Target: 11730_t:CDS:1, from Gigasporaceae (the sequence may be one domain of a longer protein): MRRPLDPVWEHFATTALKSPGHFSAVCKYCNTQFSHGRPNELEVHLAKECEGESIDDEIRSKYFEIAVQRQLSKEKTSSKN

Starting minibinder, the first reference: GEEDEFSILEMALQLLKLFRRLVRLIKQAKNPERIKKLIEEIRKIIDELEEFAEEQGSEDARFIIEMAKFGDKRVEKRARKKIKKAKGKKKKSD

This is the structural model for those sequences.
Amino acid sequence: MRRPLDPVWEHFATTALKSPGHFSAVCKYCNTQFSHGRPNELEVHLAKECEGESIDDEIRSKYFEIAVQRQLSKEKTSSKN
Amino acid sequence: GEEDEFSILEMALQLLKLFRRLVRLIKQAKNPERIKKLIEEIRKIIDELEEFAEEQGSEDARFIIEMAKFGDKRVEKRARKKIKKAKGKKKKSD
Repeated sequence: MRRPLDPVWEHFATTALKSPGHFSAVCKYCNTQFSHGRPNELEVHLAKECEGESIDDEIRSKYFEIAVQRQLSKEKTSSKN
Repeated sequence: GEEDEFSILEMALQLLKLFRRLVRLIKQAKNPERIKKLIEEIRKIIDELEEFAEEQGSEDARFIIEMAKFGDKRVEKRARKKIKKAKGKKKKSD
């Protein structure tokens, strides 16, 4: 019964799954369903996949920035050699 | 190496600034020439990222390109809609 902590979850209708700490998600803007919602996947969905007409362009811009920052942080860690 | 990473980051930050500026201009629906110019600037950066992705095999550049192209298509559609609305108002305000 724990609620998700990441801000991205506010854009999705969630249901707790039988596995603890796992949630399904339905996008509030385009109704895309995620059997096992993961914050990273939900962020990418808002940034480059969501076709909903009601999503604000500011929201898309926000998650574009978040996804870029995550991607570049991962690459920097992987390049550490 | 590191110079390539800085170039990709710089281009991504520039895209973010341009997209934020475009969203503001589209809401105002007053400057179609400026909107068109900003869309052209975004396209130039996307073309540079495509060259980087081709030469470097960079997954980061490819990922950013996909998001930028999706965002560009969406803001262009909204800009067209707002510009049509402004044309109707121009006839009324005359």

Every structure and every outcome below is computed; no experiment has tested any of these effects, so read them as a model's predictions.

### Candidate 1: L16A, R20F, F70R, R74H

These four edits score below the reference in the calculation, so the reference stands. In it, binder Leu16 (helix 1) packs against target Phe64 and Glu65, and Arg20 forms a salt bridge with Glu65. On helix 3, Phe70 covers a patch from Ala47 to Glu51 plus Arg60, while Arg74 hydrogen-bonds to the backbone of Gly52. The model finds no reliable placement for the edited binder, so its new contacts cannot be read. One plausible factor is F70R, which puts a positive charge where the reference has an aromatic ring near target Lys48 and Arg60.

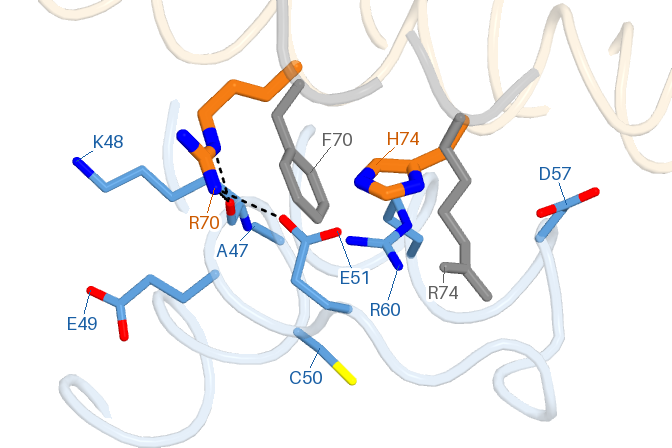
Close-up of F70R and R74H, with the old side chains gray, the new ones orange and target residues Ala47, Lys48, Glu49, Cys50, Glu51, Asp57 and Arg60 blue. Each close-up shows one of several predicted models, with close polar atoms joined by dashes; the text counts only contacts that most of the models share.

### Candidate 2: L13E, D60T

Predicted binding is about unchanged, and the reference stays as it was. Residue 13, on helix 1, has no steady target contact as Leu or as Glu. On helix 3, Asp60 hydrogen-bonds to target Gln71 but sits close to Glu75, another negative charge. Thr60 keeps packing on Gln71 and Leu72 and hydrogen-bonds to Glu75 instead. Perhaps relief from the like charge roughly offsets the lost hydrogen bond to Gln71.

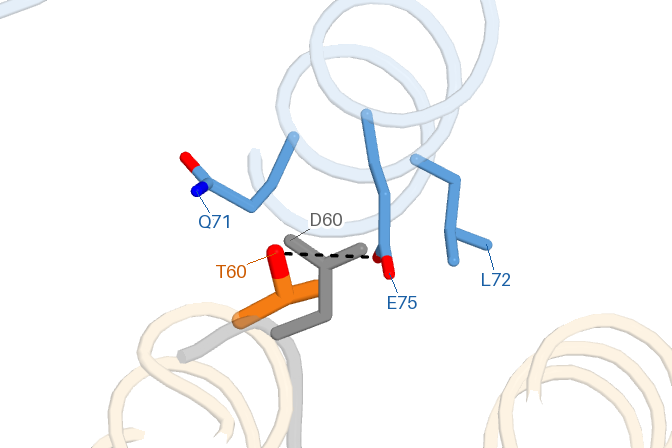
Close-up of D60T, with target residues Gln71, Leu72 and Glu75.

### Candidate 3: I64V, A68S

The calculation disfavors this pair, and neither edit is kept. Both positions lie on helix 3 and touch the target only lightly in the reference: Ile64 at Phe64 and Val68, Ala68 at Phe64. The edited complex has no trustworthy pose. Val is smaller than Ile and Ser is more polar than Ala, so a weaker fit to a greasy surface is possible, but such slight contacts do not really explain the result.

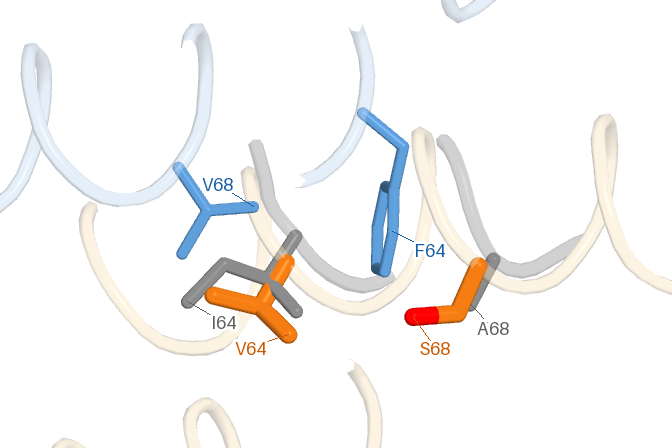
Close-up of I64V and A68S, with target residues Phe64 and Val68.

### Candidate 4: D60F, F70Q

Predicted affinity falls, and the reference is retained. Asp60 gives up its hydrogen bond to target Gln71, and Phe70 gives up its broad packing over Ala47, Lys48, Glu49, Cys50, Glu51 and Arg60. What replaces them is unclear, because the model is unsure how this version docks. Swapping an aromatic ring for a polar amide at 70 probably costs hydrophobic cover, though the two edits cannot be separated.

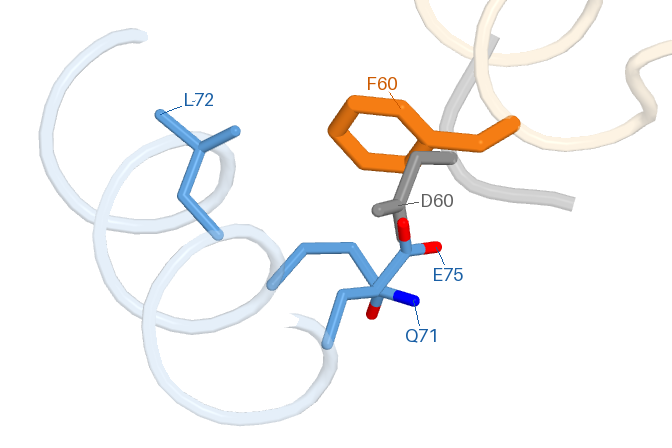
Close-up of D60F, with target residues Gln71, Leu72 and Glu75.

### Candidate 5: A68F, F70Y

This candidate scores below the reference and is set aside. Ala68 only grazes target Phe64, whereas Phe70 is a major contact residue. Tyr keeps the ring at 70 and adds a hydroxyl; Phe at 68 is far bulkier than Ala. That extra bulk may not fit, but the binding pose is too uncertain to show it, and the edits were made together.

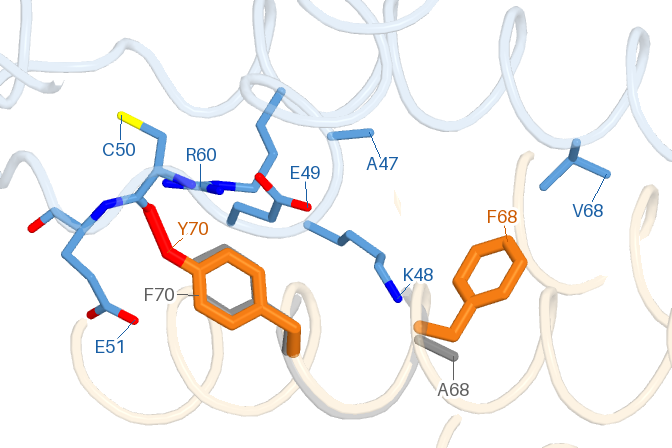
Close-up of F70Y and A68F, with target residues Ala47, Lys48, Glu49, Cys50, Glu51, Arg60 and Val68.

### Candidate 6: A12L, L15I, L16F, F63Y

Predicted binding is reduced, and all four edits are dropped. In the reference, helix 1 residues Leu15 and Leu16 pack on target Phe64, Leu16 also reaches Glu65, and Ala12 lightly touches Phe64 and Val68. Phe63, on helix 3, packs on Val44, Lys48, Ala67 and Gln71. All four edits keep largely hydrophobic side chains, so polarity alone is a poor explanation. Without a dependable pose, the cause stays open.

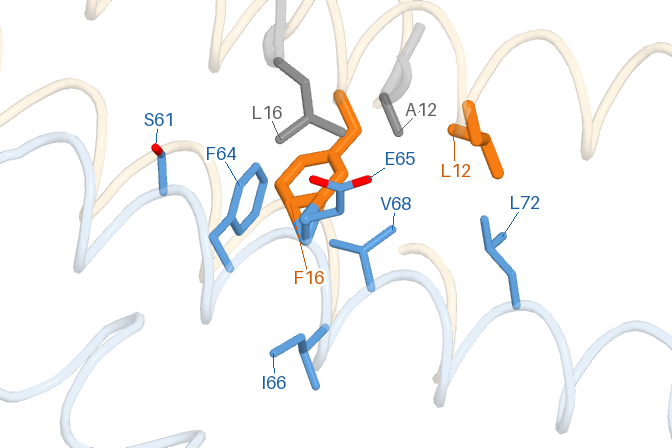
Close-up of L16F and A12L, with target residues Ser61, Phe64, Glu65, Ile66, Val68 and Leu72.

### Candidate 7: L16F, D60T

Predicted affinity rises by a large margin, and both edits are carried into the new reference. Phe16 keeps the contacts with target Phe64 and Glu65 and adds Val68. Thr60 still packs on Gln71, Leu72 and Glu75, now with a hydrogen bond to Glu75. Elsewhere, Ile64 gains Val68 and Met67 gains Val44, while Leu9 loses Leu72. The larger aromatic side chain at 16 likely helps by covering more hydrophobic surface; D60T brought no gain alongside L13E, but its share here is not isolated.

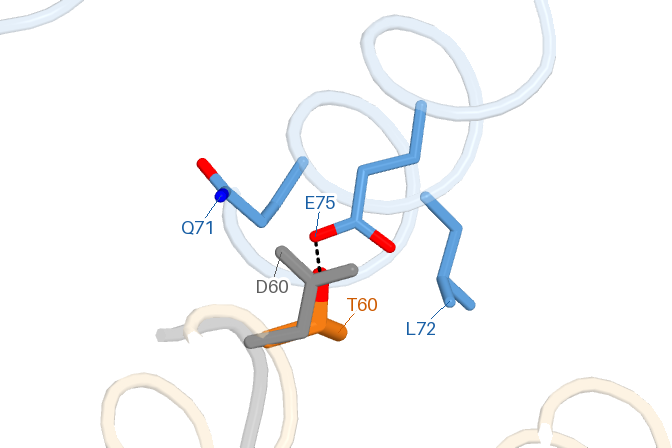
Close-up of D60T, with target residues Gln71, Leu72 and Glu75.

### Candidate 8: F16E, R20H

The calculation strongly disfavors this pair, and the reference remains. Phe16 had packed on target Phe64, Glu65 and Val68, and Arg20 had paired with Glu65. No confident arrangement replaces those contacts. The likely problem is charge: Glu16 puts a negative group near target Glu65, while His20 is a less dependable positive partner than Arg.

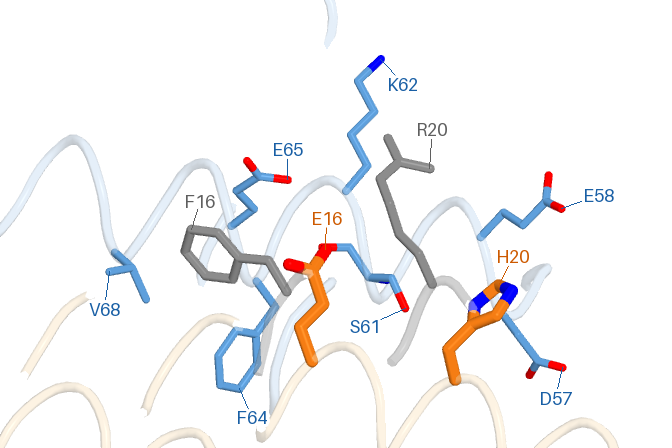
Close-up of F16E and R20H, with target residues Asp57, Glu58, Ser61, Lys62, Phe64, Glu65 and Val68.

### Candidate 9: F16M, T60S

This version scores far below the reference, which is kept. Here the contacts can be compared. Met16 still packs on target Glu65 and Val68 but loses Phe64. Ser60 hydrogen-bonds to Gln71 and Glu75, yet packs only on Glu75, no longer on Gln71 or Leu72. Met67 trades Val44 for Val68. Losing the aromatic ring at 16 and the methyl group at 60 plausibly leaves less hydrophobic cover, with the shares unknown.

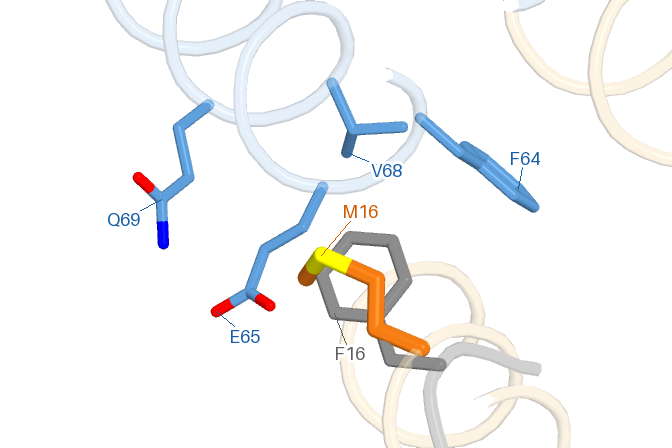
Close-up of F16M, with target residues Phe64, Glu65, Val68 and Gln69.

### Candidate 10: E5F, R74K

Predicted binding is improved, and both edits join the reference. Glu5, near the start of helix 1, barely meets target Glu75 and Lys76; Phe5 packs on Leu72 and Lys76. At 74, Arg had hydrogen-bonded to the backbone of Glu51 and Gly52. Lys replaces that with a salt bridge to Glu51 and still packs on Arg60. Met67 loses Val44. The new hydrophobic contact at 5 is a reasonable source of the gain, though R74K may contribute.

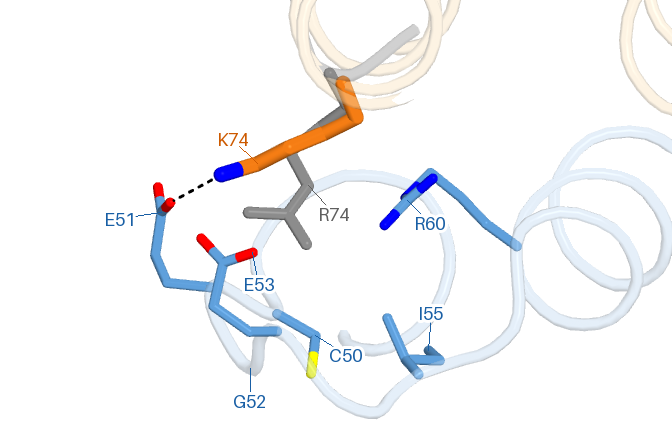
Close-up of R74K, with target residues Cys50, Glu51, Gly52, Glu53, Ile55 and Arg60.

### Candidate 11: L15F, F63S

Predicted affinity falls sharply, and neither edit survives. Leu15 loses its packing on target Phe64, and Phe63 loses Val44, Ala67, Val68 and Gln71; neither replacement makes a steady contact. Gains elsewhere, including a salt bridge from Arg24 to Glu58, do not make up for this. Ser is small and polar, so it probably leaves the hydrophobic patch beneath residue 63 uncovered.

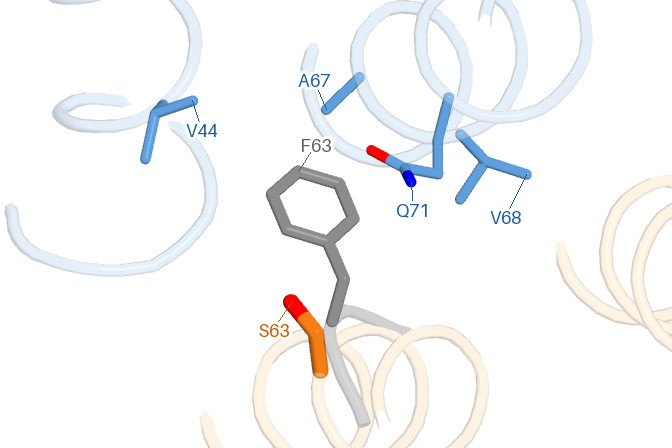
Close-up of F63S, with target residues Val44, Ala67, Val68 and Gln71.

### Candidate 12: F5H, F63W

The pair scores below the reference, so Phe stays at both positions. Trp63 packs on the same target residues as Phe63: Val44, Ala67, Val68 and Gln71. His5 keeps Lys76 but exchanges packing on Leu72 for a hydrogen bond to its backbone. Ile8 and Leu9 pick up Leu72, while Met67 loses Ala47. The more polar ring at 5 may be the weaker choice, but the contacts do not settle the matter.

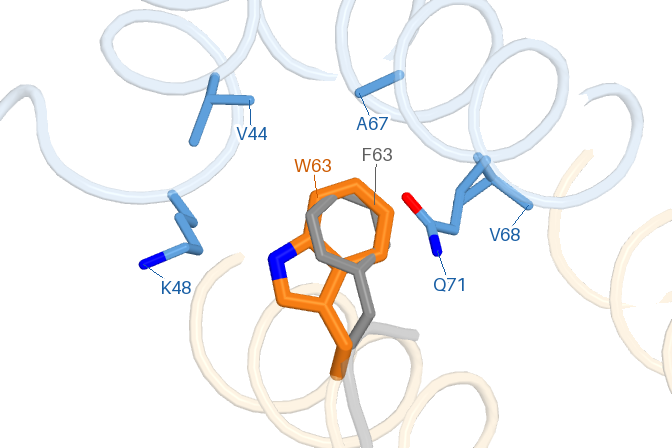
Close-up of F63W, with target residues Val44, Lys48, Ala67, Val68 and Gln71.

### Candidate 13: I8K, L9K, A12K, R20K

Predicted binding is greatly reduced, and the reference holds. Ile8, Leu9 and Ala12 only skim target Leu72, with Ala12 also near Val68, while Arg20 pairs with Glu65. The edited complex cannot be placed with confidence. Lys20 keeps the positive charge, so the likelier burden is three new charges facing a hydrophobic strip.

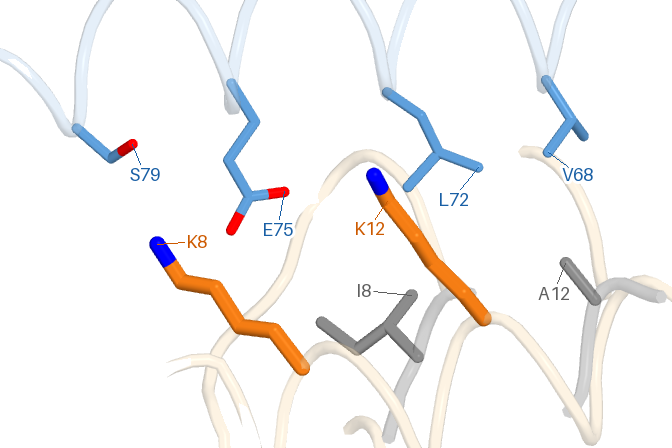
Close-up of I8K and A12K, the variant laid onto the earlier design's pose, with target residues Val68, Leu72, Glu75 and Ser79.

### Candidate 14: K44E, A53L, F70Y, K77A

This set is strongly disfavored by the calculation and goes no further. Positions 44 and 53, on helix 2, have no steady target contact. Phe70 packs on Ala47, Lys48, Glu49, Glu51 and Arg60, and Lys77 forms a salt bridge with Glu53. Ala77 cannot form that bridge, a probable loss, but the uncertain pose leaves the four contributions tangled.

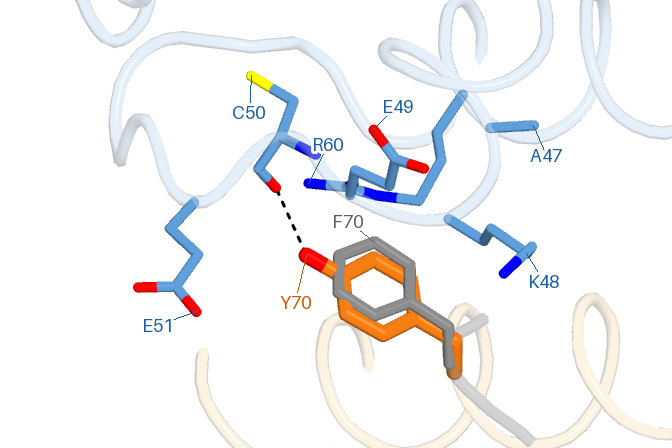
Close-up of F70Y, with target residues Ala47, Lys48, Glu49, Cys50, Glu51 and Arg60.

### Candidate 15: V23I, M67F, A68S, G71N

The calculation favors this set over the reference, and all four edits are adopted. Ile23 keeps target Asp57 but loses Glu58. Phe67 holds Ala47, Lys48, Phe64 and Ala67 and adds Val44. Ser68 still only grazes Phe64. Asn71 turns Gly's faint touch on Arg60 into hydrogen bonds with Arg60 and Ser61. Aromatic cover at 67 and polar contacts at 71 both plausibly help, but nothing here ranks them.

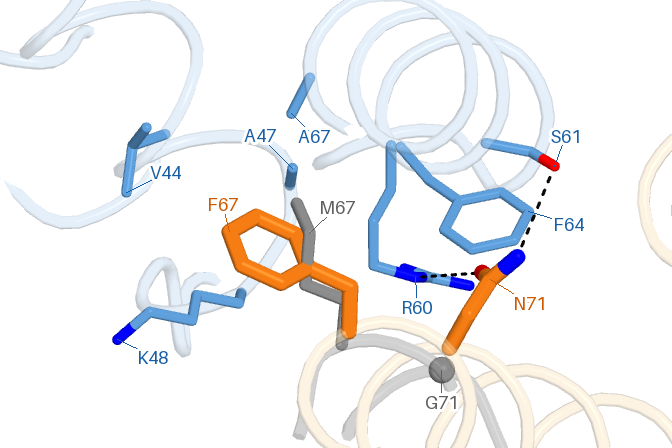
Close-up of M67F and G71N, with target residues Val44, Ala47, Lys48, Arg60, Ser61, Phe64 and Ala67.

### Candidate 16: L15N, R20V

The outcome is a large drop in predicted affinity, and the reference is unchanged. Leu15 now makes only light contact with target Phe64, whereas Arg20 still has its salt bridge to Glu65. Val cannot carry that charge, which may be the heavier loss. The model offers no reliable pose to confirm it.

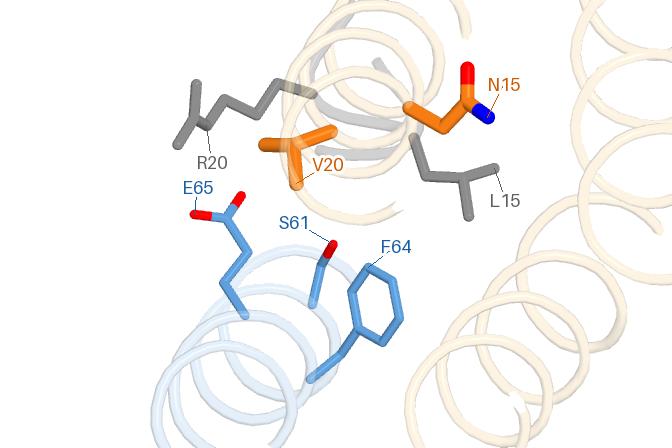
Close-up of R20V and L15N, the variant laid onto the earlier design's pose, with target residues Ser61, Phe64 and Glu65.

### Candidate 17: A12L, N71S

Predicted binding is far weaker than for the reference, and both edits are rejected. Leu12 does pack on target Val68, but Ser71 has no steady contact where Asn71 had hydrogen-bonded to Arg60 and Ser61. Phe5, Phe16 and Thr60 each lose a contact as well. Ser's shorter side chain probably cannot replace Asn's, although A12L may also disturb the fit.

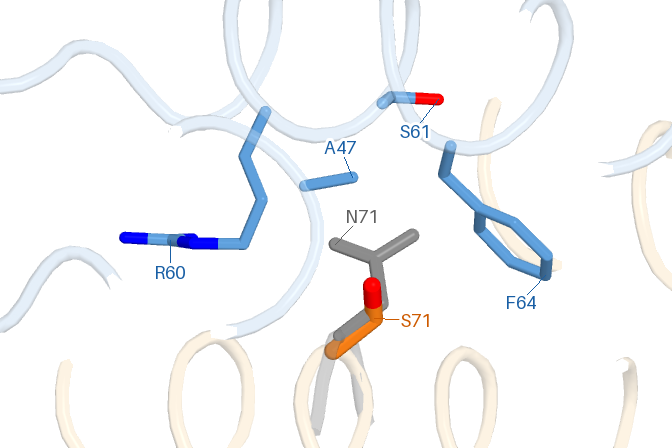
Close-up of N71S, with target residues Ala47, Arg60, Ser61 and Phe64.

### What this target wants from a binder

The best design overall is the reference from candidate 15, predicted to bind far better than the start. It carries E5F, L16F, V23I, D60T, M67F, A68S, G71N and R74K: GEEDFFSILEMALQLFKLFRRLIRLIKQAKNPERIKKLIEEIRKIIDELEEFAEEQGSETARFIIEFSKFNDKKVEKRARKKIKKAKGKKKKSD

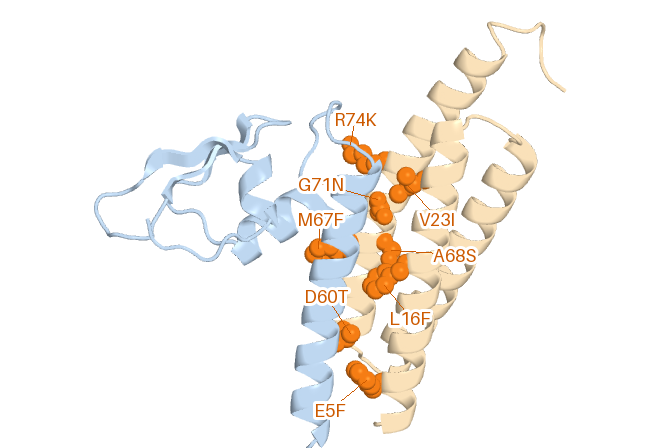
The whole final complex, target pale blue and binder pale orange, with the side chains that differ from the start as orange spheres.

The predictions favor an aromatic, hydrophobic core ringed by matched charges. Phe16 covers target Phe64 and Val68; Ala, Glu and Met there all appear in losing sets, and so does Phe itself when combined with other edits. Phe63, Phe67 and Phe70 cover the surface from Val44 to Val68. No replacement tried at 63 or 70 does better, though each arrived with other edits. Phe5 adds cover at Leu72.

Around this core, the target's acidic residues call for basic partners: Arg20 for Glu65, Lys27 for Glu58, Lys74 for Glu51, Lys77 for Glu53 and Arg78 for Asp57. Arg20 is the best choice tried, as Phe, His, Lys and Val all sit in losing sets. Glu66 answers the basic Lys48. Small polar side chains suit the edges: Thr60 beside Gln71 and Glu75, and Asn71 beside Arg60 and Ser61.

The predictions advise against polar or charged side chains in the hydrophobic core, negative charge near Glu65, and changes at Ala12 or Leu15, where every set tried loses. Most edits were tested in groups, so these are tendencies, not isolated effects.